The target is a DUF1816 domain-containing protein from Pleurocapsales, and the stretch modelled, which may be one domain of it, reads: MMTIDRSSDSSIDGKYWWVEIVTANPQCIYYFGPFQSSQEAQTMGPGYIEDLQAEGAKEIQASIKYCNPKQLTIFEGESC

The binder is a nanobody, a single antibody domain, and the starting design reads: EVQLVESGGGLVQAGGSLRLSCVASGIGANLDAMAWYRQPPGNERDWVATIALDTTTYADSVKGRFTVSRDNAKNTLYLQMNSLEPEDTATYYCWDIFLGIWGQGTLVTVSS

The two are predicted to dock like this:
């Protein structure tokens, strides 16, 4: 869950850049962030994929999203 | 712009080996998070393997037979395929996960 600390927050629409990772078996959607830029998300993204692989995730798809996810982990295919 | 070009496909007998290459080029190209997919004739693309940093995962159907590696000096991702079976016949694609781009594919045909 994002914090309510707005002192360093420049987003006026409540959206930030996130790494969205979708796994199969189990089918989950993860959001890692928030980031101030897509480039920061891209730089950090591979590490999150590697972490999920180490936990047993096999087929992994990912993308960089500008969004405000309501949940940071979604089971069974729900997404932001 | 980033481009991915696969090569190394061809006709091989069952039990044989083949190494595919995927060369990434262009500003911003890197191999930090990449995947191999394959599309058997008349079927959907199937996931084969994912490499992120130092960790690689494989589909059960290829585990123990296929190995992914990279050569960052050449911006090249490799798929070493051993003990090939007719069921491995497909067009093989590399995929840059975060850029969301595919190569054009390279055809592998495994004859019995």
């Amino acid at each position: 869950m994002m914090t309510i600390d707005r002192s360093s927050d420049s987003s006026i629409d409540g959206k930030y850049w996130w790494v969205e990772i979708v796994t199969a078996n189990p089918q989950c959607i993860y959001y890692f962030g928030p980031f101030q830029s897509s480039q920061e998300a891209q730089t950090m993204g591979p590490g999150y994929i590697e972490d999920l692989q180490a936990e047993g995730a096999k087929e992994i798809q990912a993308s960089i999203k500008y969004c405000n996810p309501k949940q940071l982990t979604i089971f069974e295919g729900e997404s932001c | 712009e980033v481009q991915l070009v696969e090569s190394g496909g061809g006709l091989v007998q069952a039990g044989g080996s083949l190494r595919l290459s995927c060369v990434a080029s262009g500003i911003g190209a890197n191999l930090d998070a990449m995947a191999w997919y394959r599309q058997p004739p008349g079927n959907e693309r199937d996931w084969v393997a994912t490499i992120a940093l130092d960790t690689t995962t494989y589909a059960d159907s290829v585990k123990g037979r296929f190995t992914v590696s990279r050569d960052n000096a050449k911006n090249t991702l490799y798929l070493q395929m051993n003990s090939l079976e007719p069921e491995d016949t497909a067009t093989y694609y590399c995929w840059d996960i975060f850029l969301g781009i595919w190569g054009q594919g390279t055809l592998v045909t495994v004859s019995s």

Residues were numbered straight along each chain, not by an antibody numbering scheme. Every structure and every ranking here was computed, not measured, so experiments could tell a different story.

The site on the target had three parts. One was a helix carrying G45, P46, I49, E50 and Q53. Next came a loop with K58 and E59, and beside it strand residues V19, Q61, A62 and I64. It was a mixed surface, greasy around P46, I49 and A62, and charged at E50, K58 and E59.

The starting binder met it with all three CDRs. From CDR1, D32 and A33 packed against P46. In CDR2, A52 lay against I49 and E50, L53 against P46 and E50, and T55 and T57 hydrogen-bonded to E50 and Q53. CDR3 brought W95 to Q61, I97 to I49 and A62, and F98 to a broad greasy patch. Two framework residues joined in: W47 packed on K58 and E59, and D60 formed a salt bridge with K58.

The first mutant was L53Y, in CDR2. Its predicted affinity was far lower than the parent's, so L53 stayed. In the parent, the leucine packed on the target's P46 and E50. With tyrosine, the model could not settle on a reliable placement for the binder, so there were no new contacts to read. Tyrosine is larger and carries a polar hydroxyl, and perhaps the space beside P46 suited neither.

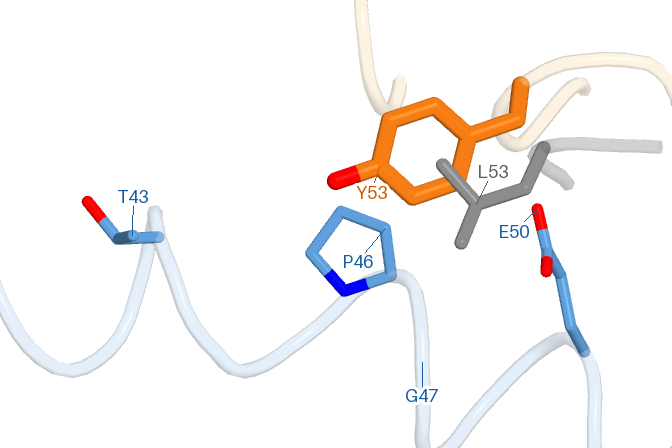
L53Y in close-up, with the old side chain in gray, the new one in orange and target residues T43, P46, G47 and E50 in blue. In every panel, a dashed line is a polar contact in that particular model; the text goes by what most predictions agree on, which may be fewer bonds.

Next came D54S, also in CDR2. Predicted affinity was higher, and this mutant became the parent. D54 had hydrogen-bonded to the target's E50 through its backbone, while its acidic side chain sat near the acid of E50. S54 kept the backbone bond and added one from its side chain to the same glutamate. The likely reason is that a like-charge clash gave way to a neutral, polar partner.

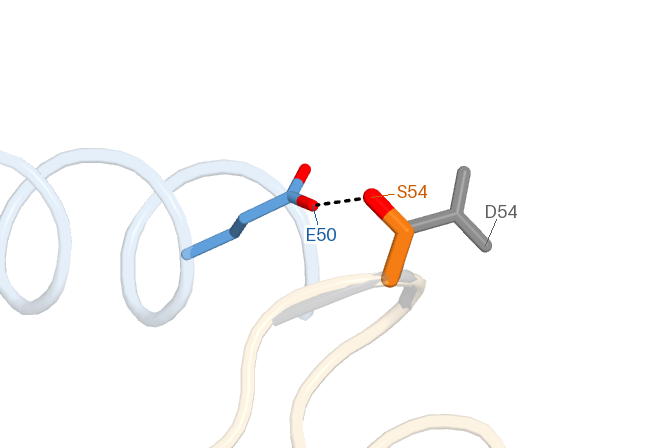
D54S in close-up, with target residue E50.

F98G was a change in CDR3. Predicted affinity fell a long way, and the parent held. F98 had packed on the target's V19, G45, P46, I49, A62, S63 and I64, a wide greasy contact. The glycine version gave no dependable pose. Glycine has no side chain to fill that patch, which probably accounts for much of the loss.

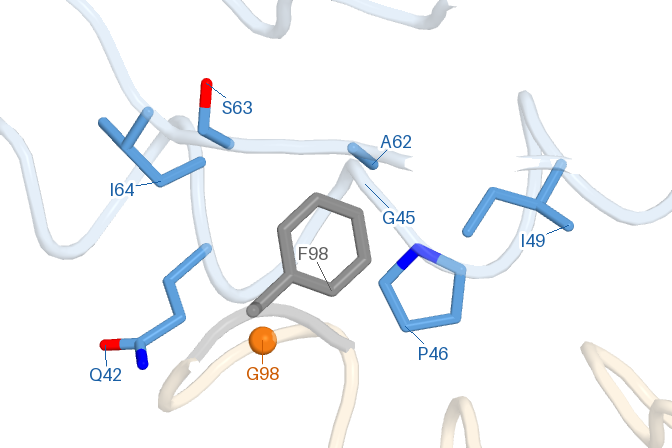
F98G in close-up, laid onto the earlier design's pose, with target residues Q42, G45, P46, I49, A62, S63 and I64.

In CDR1, the next mutant was A33F. It had far lower predicted affinity than the parent and was dropped. A33 is small and rested against the target's P46. With phenylalanine there, the model again lost confidence in how the two proteins fit together. An aromatic ring near a proline can be favorable in general, so size is the likelier problem here: the ring may have needed room that alanine did not.

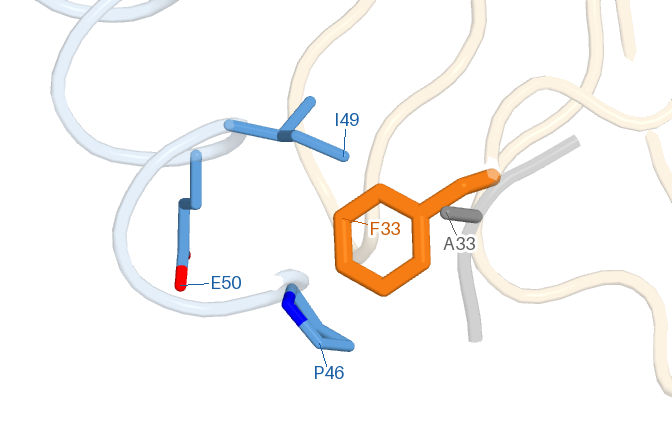
A33F in close-up, with target residues P46, I49 and E50.

W95Y swapped one aromatic for another in CDR3. Predicted affinity was lower, and W95 was retained. The tryptophan had packed on the target's Q61, whereas Y95 held no lasting contact with the target. Two bonds elsewhere also went: one from the binder's Y37 to E59, and one from the backbone of T55 to E50. Tyrosine is the smaller of the two and may simply have offered too little surface to keep hold of Q61.

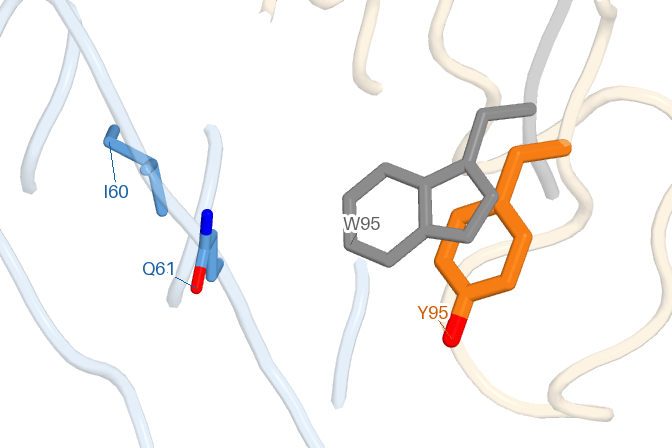
W95Y in close-up, with target residues I60 and Q61.

T50S, in CDR2, was a small change on paper. Even so, predicted affinity came out lower, and the parent kept its threonine. T50 had made a backbone hydrogen bond to the target's Q53. S50 made only glancing contact with Q53 and K58. Nearby, T57 lost its bond to Q53 but gained packing on K58, and the T55 backbone bond to E50 disappeared. Serine lacks threonine's methyl group, and that lost bulk may have let this stretch shift.

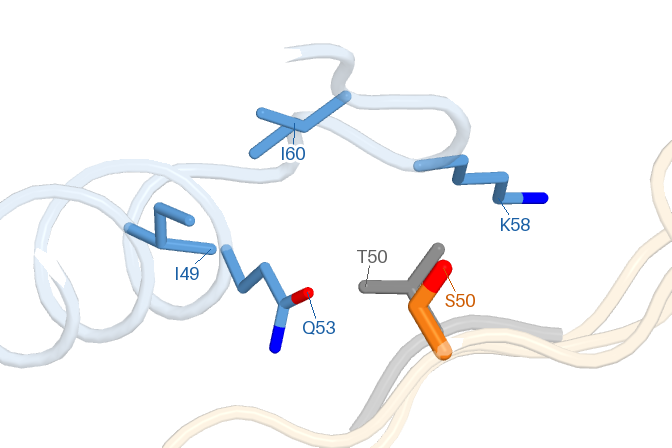
T50S in close-up, with target residues I49, Q53, K58 and I60.

A52K was also in CDR2. Here predicted affinity was far lower, and alanine remained in the parent. A52 had packed on the target's I49 and E50. A lysine might have been expected to pair with the acid of E50, but the model found no pose it trusted. The long side chain was perhaps too bulky for a spot that held only a methyl group.

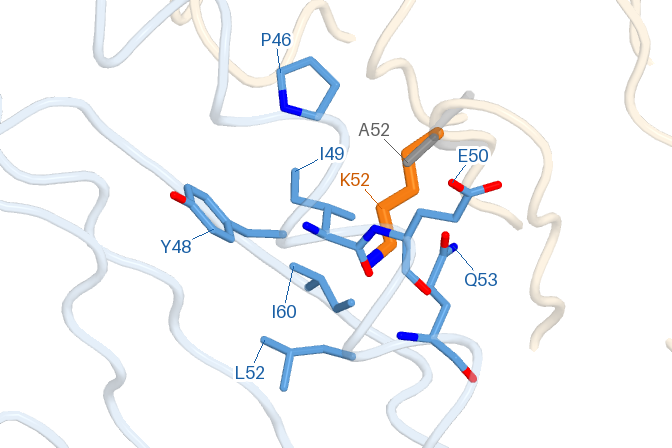
A52K in close-up, laid onto the earlier design's pose, with target residues P46, Y48, I49, E50, L52, Q53 and I60.

With T57H, the change fell at the far end of CDR2. The mutant ranked well below the parent, its predicted affinity far lower. T57 had done two jobs with its side chain, bonding to the target's Q53 and to the backbone of K58, and it packed on Q53 as well. H57 came without a trustworthy pose, so what became of those contacts is unknown. Histidine's ring is bulkier than threonine, which may be why it did not fit.

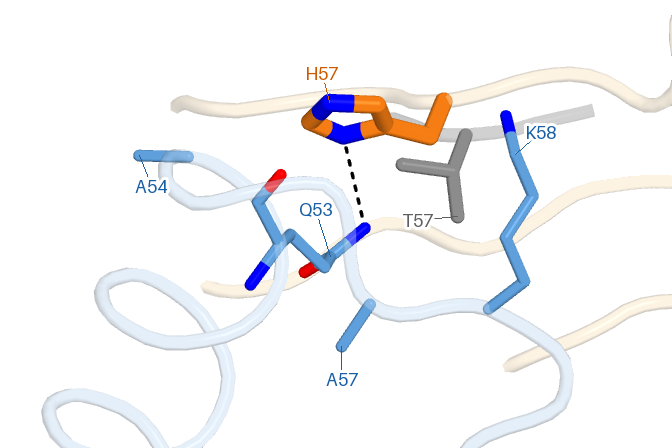
T57H in close-up, with target residues Q53, A54, A57 and K58.

L99G moved back to CDR3. Predicted affinity was lower than the parent's, and the leucine stayed. That was less obvious from the contacts, because L99 had only grazed the target's Q42. G99 touched nothing steadily, and two bonds farther off were lost, from Y37 to E59 and from the backbone of T50 to Q53. Glycine is the most flexible residue, so a looser loop is one possible reason.

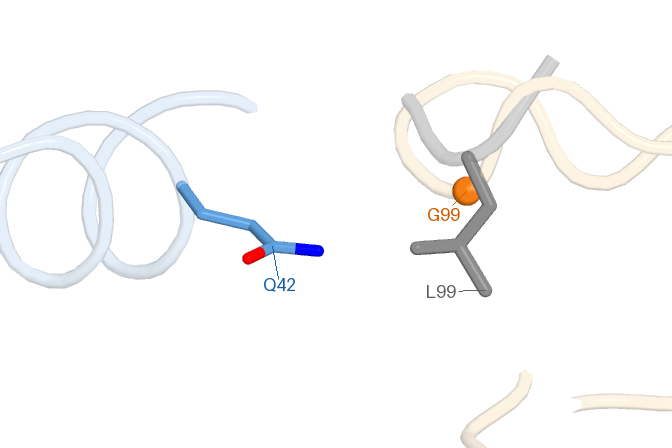
L99G in close-up, with target residue Q42.

F98W returned to the greasy patch. Its predicted affinity was far lower, and the parent kept F98. The phenylalanine's contacts were the ones described before, running from V19 through P46 and I49 to I64. Tryptophan is greasy too, yet the model reached no firm pose with it. Greasiness alone was evidently not enough, and the larger ring system may have been more than the patch could take.

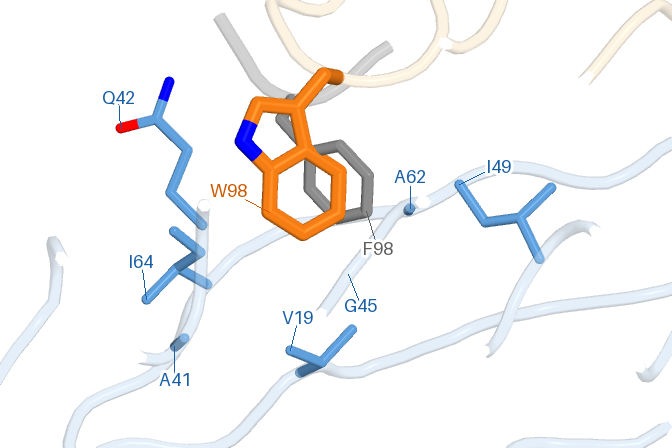
F98W in close-up, with target residues V19, A41, Q42, G45, I49, A62 and I64.

S54G tested the serine the parent had gained earlier. Predicted affinity was lower, so S54 was kept. The backbone bond to the target's E50 survived in G54, but the side-chain bond could not, since glycine has no side chain. Bonds from Y37 to E59 and from the T55 backbone to E50 were lost as well. The result fits the idea that the serine hydroxyl was useful beside E50, though the other losses may share the blame.

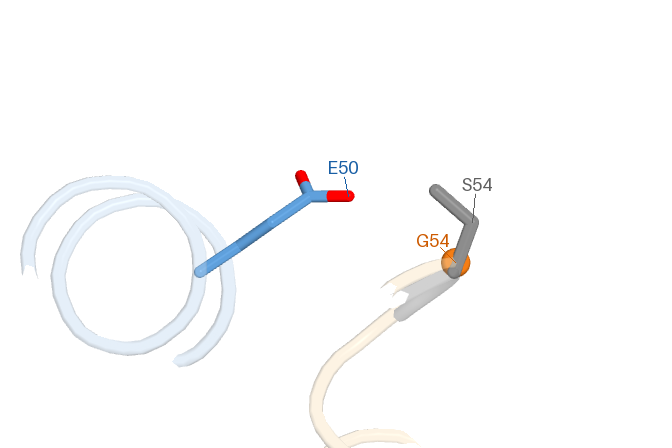
S54G in close-up, with target residue E50.

Next door was T55S. Predicted affinity was essentially unchanged, and the parent was not replaced. T55 had bonded to the target's E50 through both backbone and side chain, and had packed on E50 and Q53. S55 still packed on E50 but moved both bonds to Q53, while the T50 backbone bond to Q53 was lost. Both residues carry a hydroxyl, and the exchange of partners seems to have roughly balanced out.

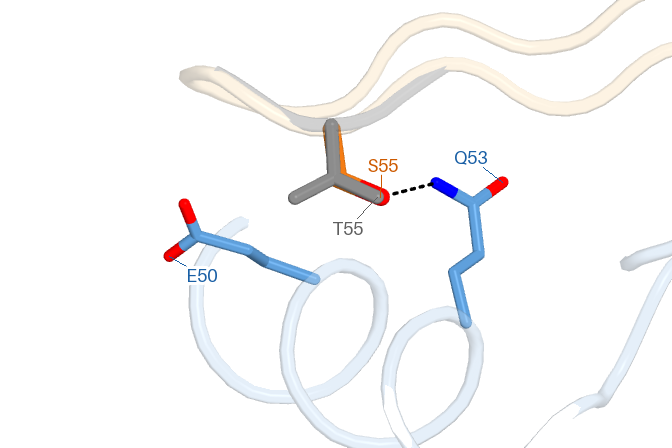
T55S in close-up, with target residues E50 and Q53.

T50Y put a large aromatic where serine had been tried before. Predicted affinity was far lower, and T50 stayed put. Its backbone bond to the target's Q53 could not be followed, because the mutant had no convincing pose. Serine was smaller than threonine and tyrosine much larger, and both lost ground, so the position appears sensitive to size in either direction.

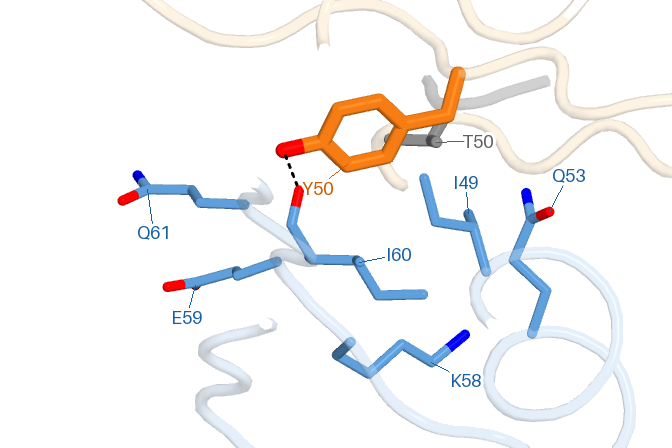
T50Y in close-up, with target residues I49, Q53, K58, E59, I60 and Q61.

F98L was another change at the greasy patch. Predicted affinity was higher, and this mutant became the new parent, carrying S54 and L98 together. L98 packed on the target's G45, P46, I49 and I64, and gave up the phenylalanine's contacts with V19, A62 and S63. The contacts alone do not explain a gain, since the list shrank. A compact, greasy side chain may simply sit more comfortably there than a flat ring.

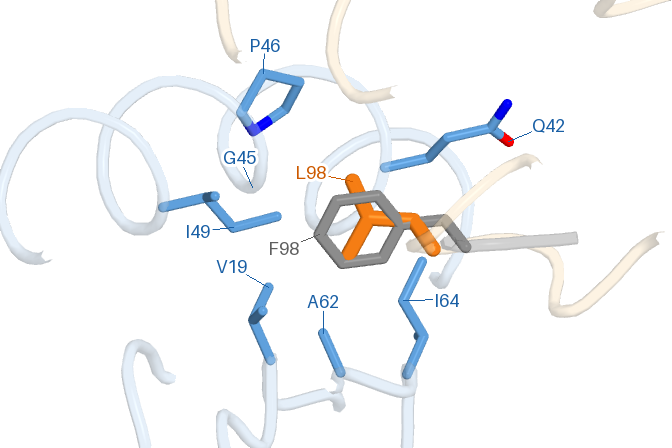
F98L in close-up, with target residues V19, Q42, G45, P46, I49, A62 and I64.

I97R was the neighboring change in CDR3. Predicted affinity was far lower, and isoleucine was retained. I97 had packed on the target's I49 and A62, both greasy. With arginine, no reliable pose emerged. Placing a positive charge against such neighbors usually costs more than it returns, and that is the probable reason.

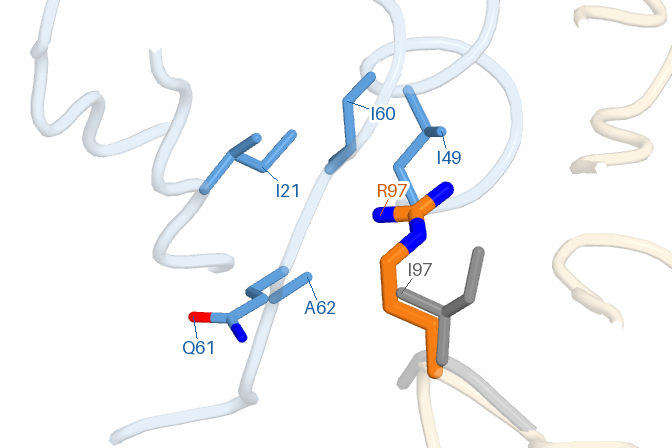
I97R in close-up, laid onto the earlier design's pose, with target residues I21, I49, I60, Q61 and A62.

T57R revisited the end of CDR2. Predicted affinity was again far lower, and the parent kept T57. This time there were contacts to read. R57 bonded to the backbone of the target's Q53 and packed on Q53 and K58, while T50 and T55 also made new contacts with Q53. Against that, the backbone bonds from T50 to Q53 and from T55 to E50 were gone, as was Y37's packing on E59. Arginine is long and shares its positive charge with K58, so crowding and repulsion could both have contributed.

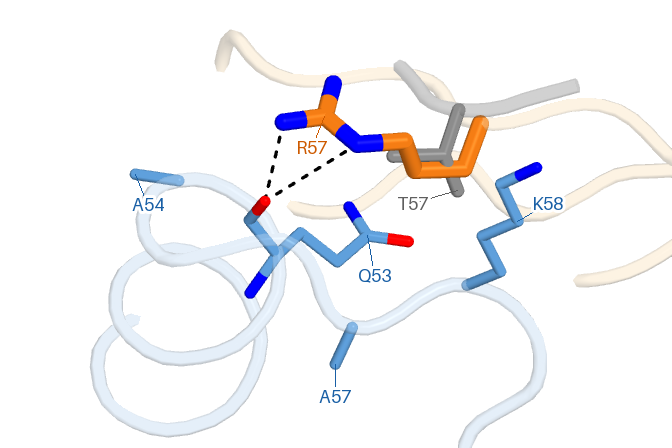
T57R in close-up, with target residues Q53, A54, A57 and K58.

G100Q sat near the end of CDR3. Predicted affinity was higher, and the mutant became the parent. G100 had made no steady contact with the target. Q100 reached it, with a side-chain hydrogen bond to the backbone of A62. A polar side chain that gains a partner at no cost to an older contact is a plausible source of the improvement.

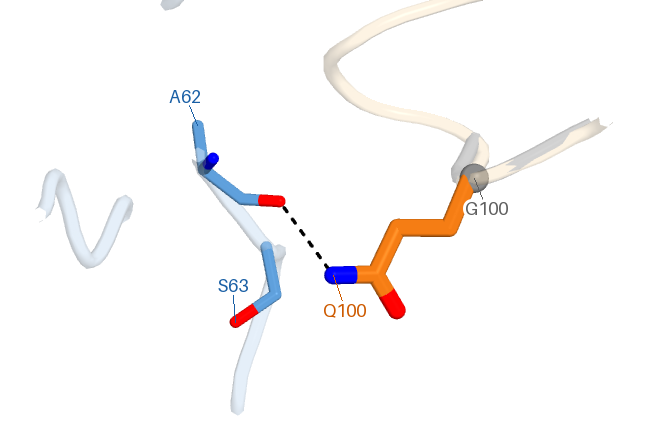
G100Q in close-up, with target residues A62 and S63.

A52R brought a second long, positive side chain to the spot where lysine had been tried. Predicted affinity was far lower, and A52 stayed. The alanine's packing on the target's I49 and E50 was replaced by nothing the model would commit to. As with lysine, the nearby acid of E50 did not rescue the change, which again points to bulk as the likely obstacle.

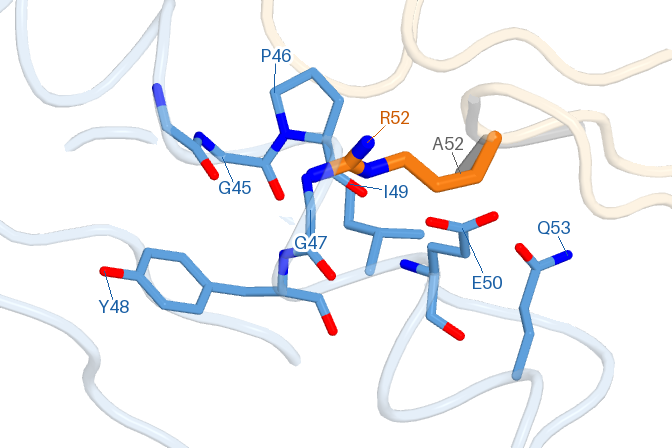
A52R in close-up, laid onto the earlier design's pose, with target residues M44, G45, P46, G47, Y48, I49, E50 and Q53.

The best design overall was therefore D54S + F98L + G100Q, with predicted affinity far higher than the start's and a confidently modelled interface. Its sequence reads: EVQLVESGGGLVQAGGSLRLSCVASGIGANLDAMAWYRQPPGNERDWVATIALSTTTYADSVKGRFTVSRDNAKNTLYLQMNSLEPEDTATYYCWDILLQIWGQGTLVTVSS

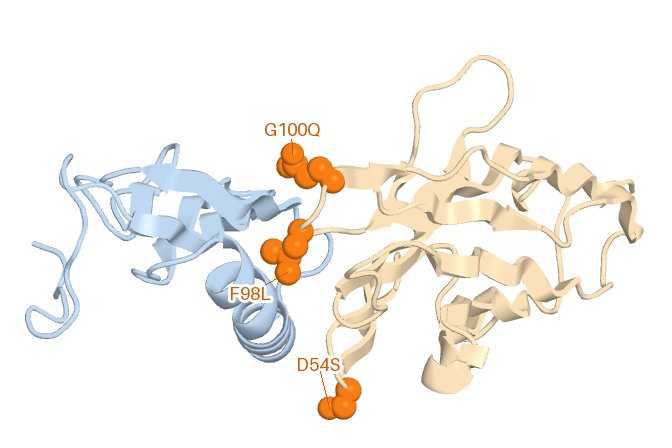
The whole final complex, with the target in pale blue, the binder in pale orange and the side chains that differ from the start as orange spheres.

So what did this target want from a binder? The predictions favored a snug CDR2 against the helix. Position 52 wanted to stay small, since both long, positive side chains failed beside I49 and E50. Position 53 favored leucine over tyrosine next to P46. Facing E50, position 54 did best with a small hydroxyl: serine outranked both the acid and glycine. Position 55 accepted threonine or serine about equally. Positions 50 and 57 held on to threonine against everything tried, smaller or larger at 50 and larger at 57.

CDR3 wanted grease at its center. Isoleucine at 97 suited I49 and A62, and arginine did not. At 98, leucine outranked phenylalanine, while glycine and tryptophan both fell far behind, so a mid-sized greasy side chain looked best. Tryptophan at 95 and leucine at 99 were each preferred to the one alternative tried, although their own contacts were modest. Glutamine at 100 added a useful bond to the backbone of A62. In CDR1, alanine at 33 was favored over phenylalanine beside P46.

Some contacts were never tested by a change: D32 on P46, Y37 and W47 around E59, and the salt bridge from D60 to K58. They look worth keeping, but that rests on the modelled contacts alone. K63 of the binder ended up near the target's K58, a like-charge pairing that might merit a look.

What the predictions advised against was bulk in the tight spots at 33, 50, 52 and 57, positive charge against the greasy patch at 97, and an acid facing E50.